# Designing a minibinder against a Corynebacterium YbjN domain-containing protein

The target, a YbjN domain-containing protein or one domain of it: MAKENVVFERLDDQVRTGFVDQSIVFSISGNYLVASSQWRGEIPVARAADVLGLCHEWNLHQLMPSLRFHNRDAETLALTAVRSFRVAEGVSFNQVGAFVVTSIDAFMACWNNAAVQLPDYVSWDEEL

The 76-residue starting binder: MEEIEEVMDEFKAEFKENGIDVEEAEYWAKRFEKIGKKQNSPEEIKEAVRQFLKFWLSLYELLAEPGKEDEDDDDN

Predicted complex (target, then binder):
């Protein structure tokens, strides 16, 4: 497959999807429906201070998602965004759909901001 | 558009069988389509919406299962 498609892959209680700039996983952890996204950009560890600042500013001004980073490997950092929804008392079909769509929307906003702040690491300058 | 309508038609019987409001489902499918349009071709969007609906139904069924809540880890 030469072109990446939006695909929902199911593995038990996980579903994975993605867009050109991110991967997204929806999973169930205890009484929570969890959405997690990883930005495609690979950031050198030397830029850790800038990444920390980006995460701090986002988390200071946005209630969700929570923006974090970690080592992708010894030389690069990855940005991750996380959001969760408590489902212990049950959940309606509409609530699940709303969670999925609003989480994707929020991740898009988060990574658009990351692309503005860290443009050197946007390497997927595809057809658009 | 016809892409969304065609996909919604594929699922409407299953939605009705499960008591799902088709208009609400279509609302969220259109929101999802709007998010995906900038990065995907029309054919890719149609398939993505189909997969989104399948995921949504599967996730709802999993979360709505009566036995999945036999833990009381949060009874405050």
């Amino acid at each position: 497959m030469a072109k990446e498609n939006v695909v929902f892959e199911r593995l038990d209680d996980q579903v994975r999807t993605g867009f050109v700039d991110q991967s997204i996983v929806f999973s169930i952890s205890g009484n929570y429906l969890v959405a997690s996204s990883q930005w495609r950009g690979e950031i050198p560890v030397a830029r850790a201070a800038d990444v920390l600042g980006l995460c701090h500013e986002w988390n200071l001004h946005q209630l969700m998602p929570s923006l974090r980073f970690h080592n992708r490997d010894a030389e690069t950092l990855a940005l991750t965004a996380v959001r969760s929804f408590r489902v212990a008392e049950g959940v309606s079909f509409n609530q699940v759909g709303a969670f999925v769509v609003t989480s994707i929307d929020a991740f898009m906003a988060c990574w658009n901001n990351a692309a503005v702040q860290l443009p050197d690491y946007v390497s997927w300058d595809e057809e658009l | 558009m016809e892409e969304i309508e065609e996909v919604m038609d594929e699922f409407k019987a299953e939605f009705k069988e499960n008591g799902i409001d088709v208009e609400e489902a279509e609302y969220w499918a259109k929101r999802f389509e709007k998010i995906g349009k900038k990065q995907n071709s029309p054919e890719e969007i149609k398939e993505a919406v189909r997969q989104f609906l399948k995921f949504w139904l599967s996730l709802y069924e999993l979360l709505a299962e009566p036995g999945k809540e036999d833990e009381d880890d949060d009874d405050n």

The target site combines a helix bearing Phe93, Val96, Val100 and Ile104 with strands bearing Phe8, Val15, Phe26 and Ile28. The binder covers this largely hydrophobic surface with its second and third helices and nearby loops.

All structures and binding changes here are computed predictions, not measurements. Each candidate is compared with the parent sequence, the best design so far, and mutations are always in the binder.

## The third helix and the tail

With glutamate in place of Gly67, the modelled interaction is essentially unchanged. Neither residue makes lasting contact with the target from this loop, and the parent sequence stays.

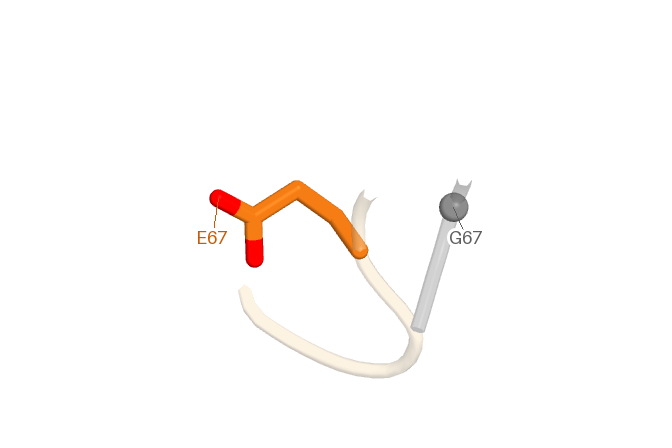
Glutamate in place of Gly67, with no target residue near enough to draw; close-ups show old side chains gray, new ones orange and target residues blue. These views use one predicted model apiece and draw its polar contacts as dashes; a bond that most other predictions lack is treated as absent in the text.

Methionine in place of Leu59 weakens the modelled interaction. The leucine rests against the target's Ile28, Leu33 and Val96, whereas the mutant cannot be placed reliably. This patch may prefer a compact, branched side chain to a long, flexible one.

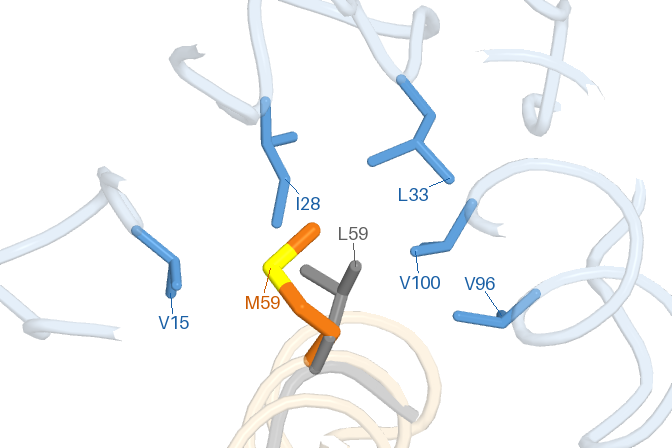
Methionine in place of Leu59, with target Val15, Ile28, Leu33, Val96 and Val100.

Given isoleucine in place of Phe52, the modelled interaction gets weaker. The ring spans the target's Phe8, Val100 and Val101, and without it the binder's position becomes uncertain. Isoleucine may be too short to bridge strand and helix.

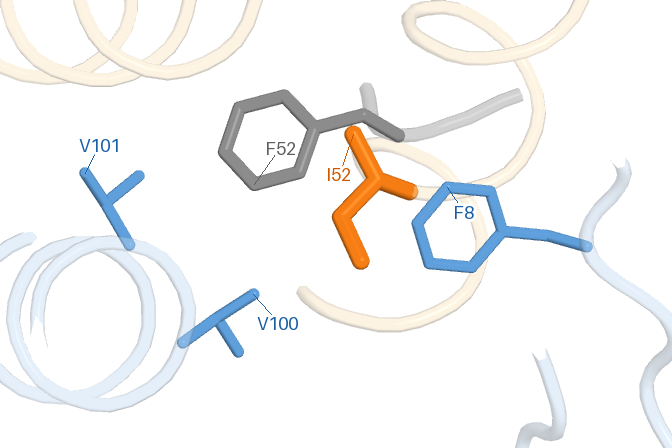
Isoleucine in place of Phe52, with target Phe8, Val100 and Val101.

Glutamate in place of Gln51 makes little difference to the modelled interaction. Glutamine lies against the target's Phe8 and glutamate only grazes it, so that contact seems dispensable. The mutation is not kept.

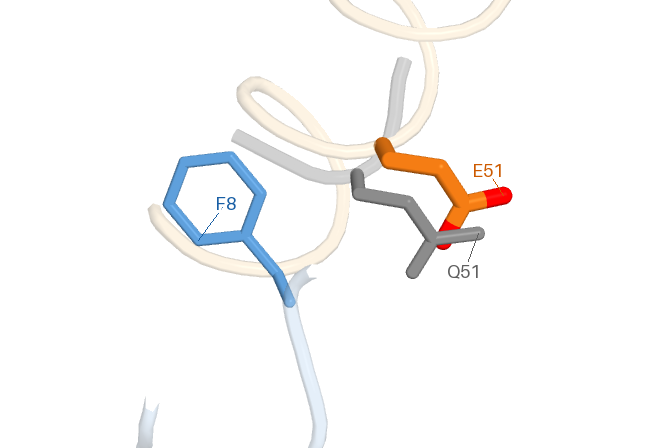
Glutamate in place of Gln51, beside target Phe8.

Leucine in place of Phe52 gives a weaker modelled interaction, with no dependable binding arrangement. Since both leucine and isoleucine fall short, hydrophobicity alone seems insufficient, and the ring's size or flatness probably matters.

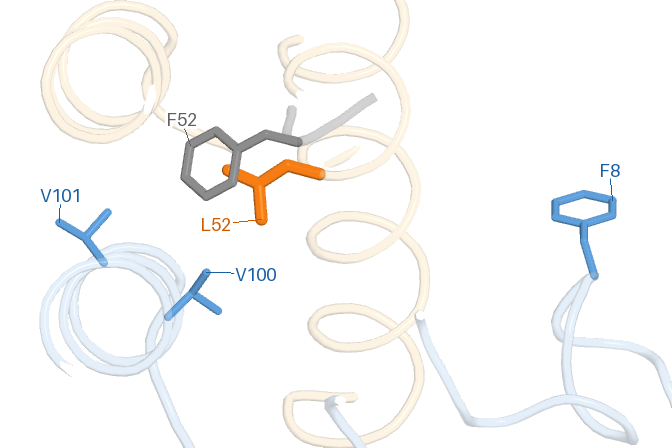
Leucine in place of Phe52, with target Phe8, Val100 and Val101.

The next candidate has tyrosine in place of Glu44, arginine in place of Leu63 and leucine in place of Asp74, and the modelled interaction gets weaker. No trustworthy complex emerges. Glu44 and Asp74 contribute little contact, while Leu63 nestles among the target's Ile28, Val87 and Val91. A charge there is the likeliest culprit, though it is not tested alone.

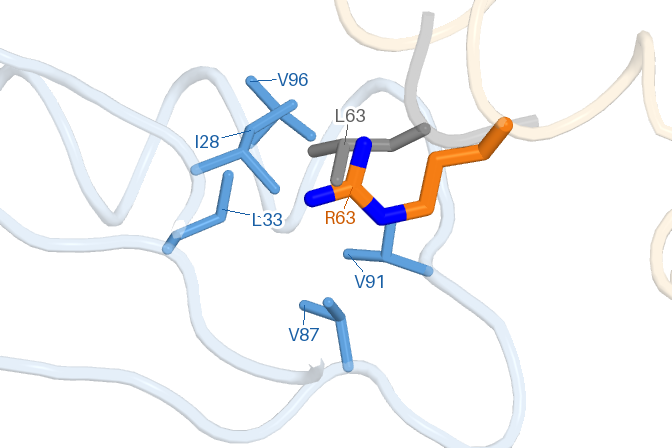
Arginine in place of Leu63, with target Ile28, Leu33, Val87, Val91 and Val96.

## Around the target's Phe8

With tyrosine in place of Phe32, the modelled interaction gets stronger. Phenylalanine touches the target's Val6, Phe8 and Ile104, while tyrosine keeps only Ile104, and the binder shifts. Binder Gln39 leaves target Phe19 and Val20, but binder Leu59 reaches target Phe26 and binder Glu65 forms a salt bridge with target Arg10. The benefit may come from this repositioning. The candidate becomes the parent sequence.

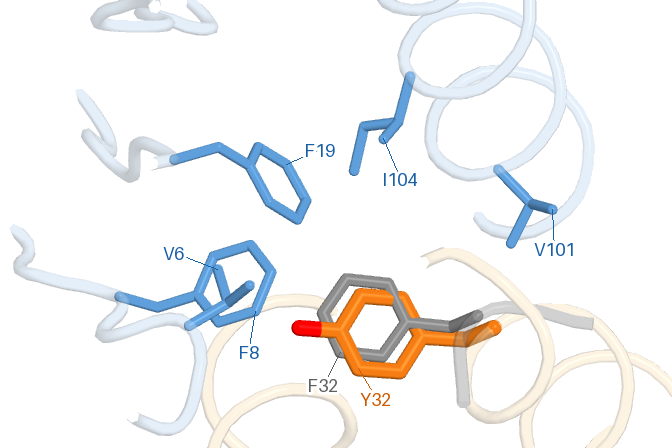
Tyrosine in place of Phe32, with target Val6, Phe8, Phe19, Val101 and Ile104.

Isoleucine in place of Phe55 strengthens the modelled interaction. It retains the ring's contacts with target Phe8, Val15, Phe26 and Val100 and adds Thr17. Binder Phe52, Lys54 and Leu63 also gain contacts, suggesting that a smaller side chain lets the helix settle against the strands. Ile55 is carried forward.

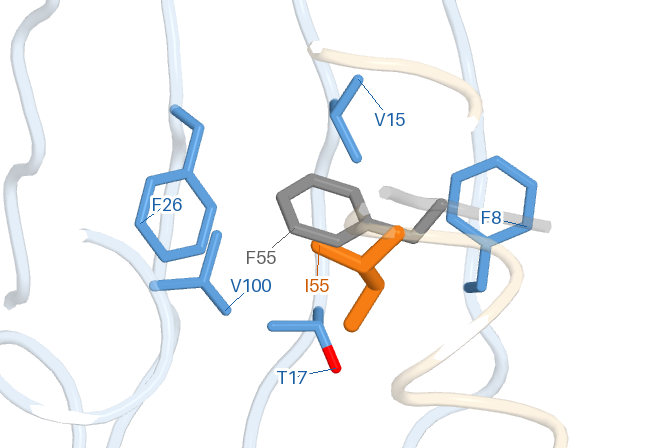
Isoleucine in place of Phe55, with target Phe8, Val15, Thr17, Phe26 and Val100.

## Along the target's helix and neighboring strands

Valine in place of Ile20 leaves the modelled interaction weaker. Both touch the target's Phe93, although binder Tyr32 loses a contact it has by now made with target Phe19. The local contacts do not explain the decline.

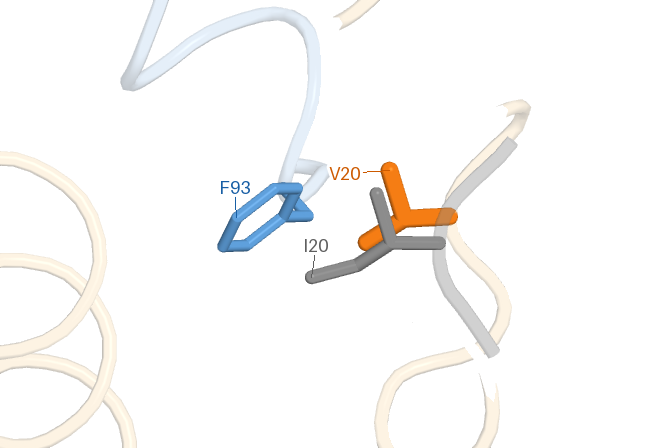
Valine in place of Ile20, beside target Phe93.

Combining phenylalanine in place of Tyr32, aspartate in place of Gln39 and phenylalanine in place of Trp56 leaves the modelled interaction about level. Phe32 trades target Phe19 for Val101, and position 39 stays out of steady contact. Phe56 covers target Phe93, Val96 and Gly97 without tryptophan's hydrogen bond to the Phe93 backbone. That bond may be optional, though the mutations could offset one another. None is retained.

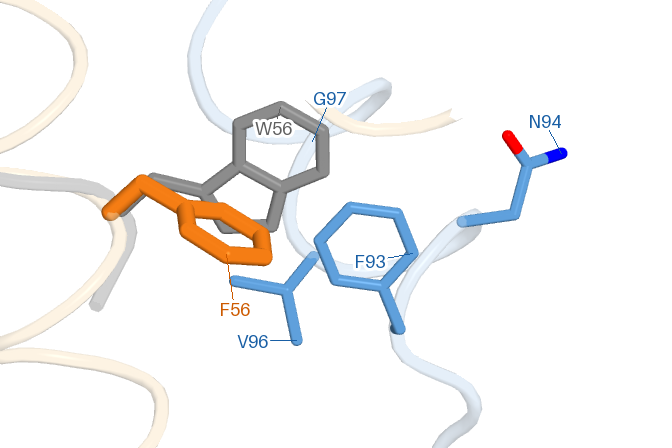
Phenylalanine in place of Trp56, with target Phe93, Asn94, Val96 and Gly97.

With alanine in place of Lys37, histidine in place of Gln39 and lysine in place of Leu59, the modelled interaction gets much weaker. The binder's placement becomes unreliable. Lys37 and Gln39 hardly engage the target, but Leu59 now sits among its Val15, Phe26, Leu33 and Val96. Burying a charge there is the plausible, though unisolated, cause.

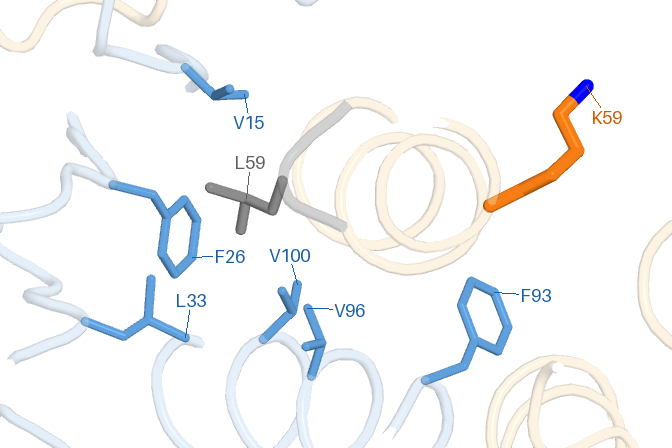
Lysine in place of Leu59, overlaid on the parent sequence's pose, with target Val15, Phe26, Leu33 and Val96.

The modelled interaction holds steady with valine in place of Ser58. Serine touches the target's Phe8, while valine meets Arg10 and Val15 instead. The exchange brings no clear advantage, so serine stays.

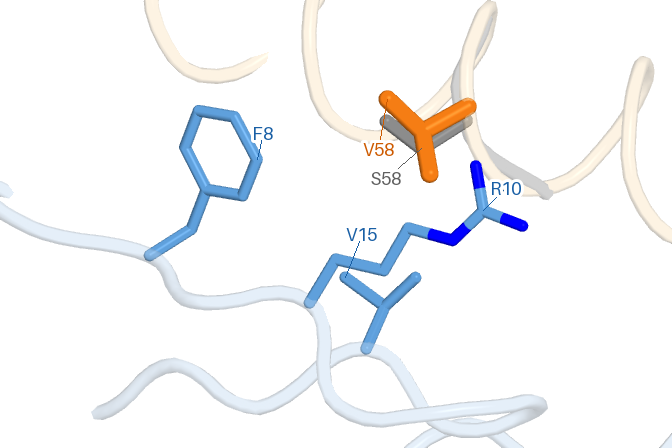
Valine in place of Ser58, with target Phe8, Arg10 and Val15.

Tyrosine in place of Arg31, lysine in place of Gln51 and methionine in place of Ile55 together make the modelled interaction much weaker. Positions 31 and 51 go from glancing contacts to hydrogen bonds, with target Asp105 and the Val6 backbone respectively. Meanwhile Met55 misses target Thr17, binder Ile35 loses target Met108, and binder Lys54 loses target Phe8. Poorer packing may outweigh the new bonds, but no single mutation can be blamed.

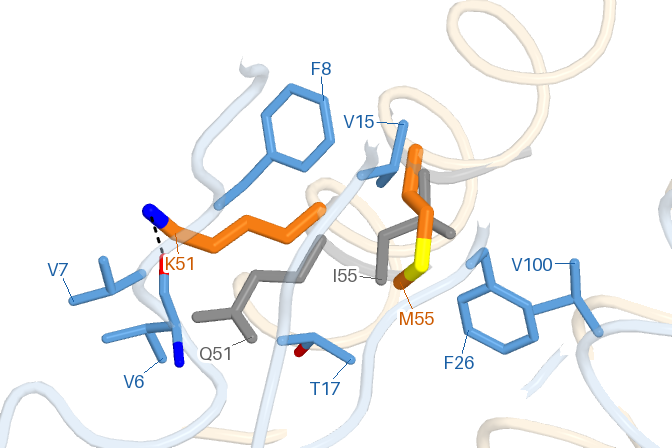
Methionine in place of Ile55 and lysine in place of Gln51, with target Val6, Phe8, Val15, Thr17 and Phe26.

Aspartate in place of Glu24, leucine in place of Trp56 and isoleucine in place of Leu59 together make the modelled interaction stronger. Glu24 simply touches target Asn94, whereas Asp24 hydrogen-bonds to it and also meets Phe93. Leu56 gives up the backbone hydrogen bond but keeps tryptophan's other contacts and reaches target Val100, which binder Ile55 releases. Ile59 has the same partners as leucine. The credit cannot be divided, and all three enter the parent sequence.

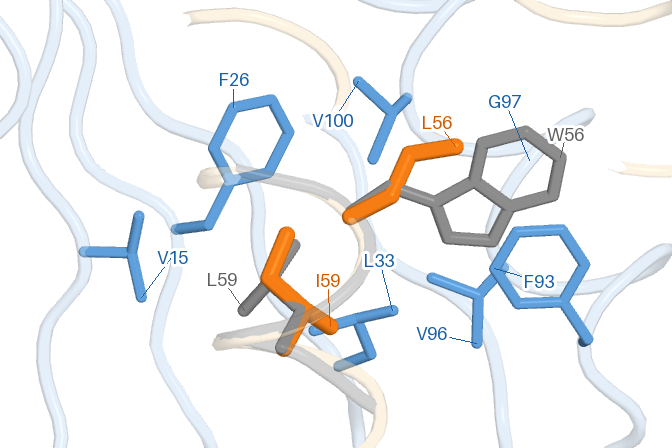
Isoleucine in place of Leu59 and leucine in place of Trp56, with target Val15, Phe26, Leu33, Phe93, Val96 and Val100.

## The loops flanking the second helix

In this parent sequence, valine in place of Ile20 has no appreciable effect on the modelled interaction. Either residue touches target Phe93. Binder Asp24 and Ala25 now also contact that ring, perhaps making the shorter side chain easier to tolerate than before. Isoleucine stays.

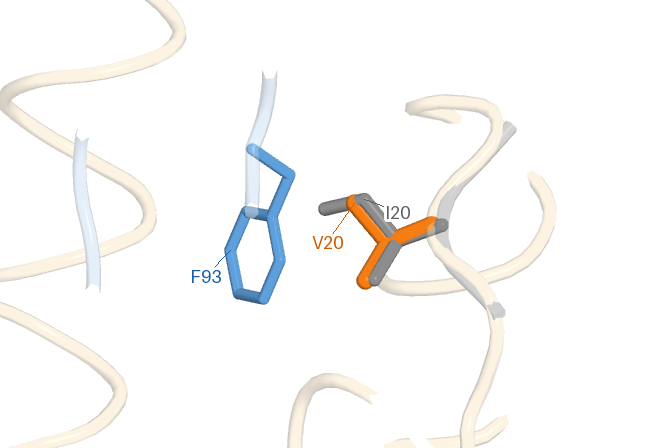
Valine in place of Ile20, next to target Phe93.

With asparagine in place of Ile35, the modelled interaction gets far weaker. Isoleucine lies against the target's Val101, Ile104, Asp105 and Met108, while the mutant has no well-defined docking position. A polar amide probably suits this mostly greasy patch poorly.

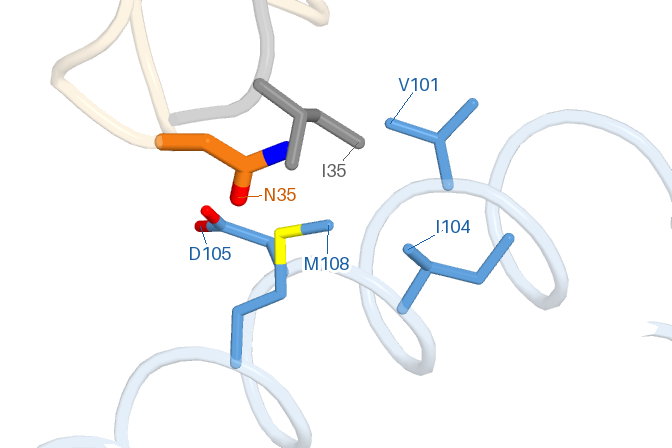
Asparagine in place of Ile35, overlaid on the parent sequence's pose, with target Val101, Ile104, Asp105 and Met108.

## What the target wants

The best design carries Asp24, Tyr32, Ile55, Leu56 and Ile59, and its modelled interaction is far stronger than the starting binder's: MEEIEEVMDEFKAEFKENGIDVEDAEYWAKRYEKIGKKQNSPEEIKEAVRQFLKILLSIYELLAEPGKEDEDDDDN

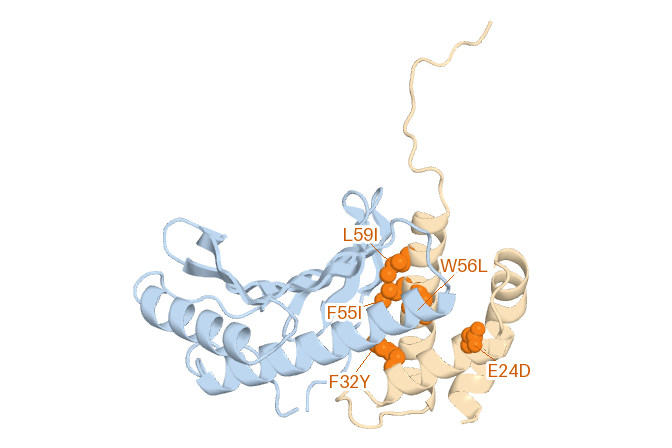
The final complex, with the target pale blue, the binder pale orange and side chains that differ from the start as orange spheres.

The predictions favor a hydrophobic face on the binder's third helix. Position 52 does best with its aromatic ring against target Val100 and Val101. Branched aliphatic residues suit positions 55, 59 and 63 over the target's strands, and position 56 against its helix, although the evidence for 56 and 63 comes only from combined mutations.

Elsewhere, the predictions favor hydrophobic Ile35 and Tyr32 by target Ile104, with Ile20 the safer choice beside target Phe93. Polar contacts frame this core: binder Asp24 and Trp28 hydrogen-bond to target Asn94, and binder Glu61 and Glu65 pair with target Arg10, though none is tested alone.

The predictions argue against leucine or isoleucine at binder position 52, methionine at 59, asparagine at 35 and, less certainly, positive charges at 59 or 63. Extra hydrogen bonds at the rim are no guarantee of stronger predicted binding.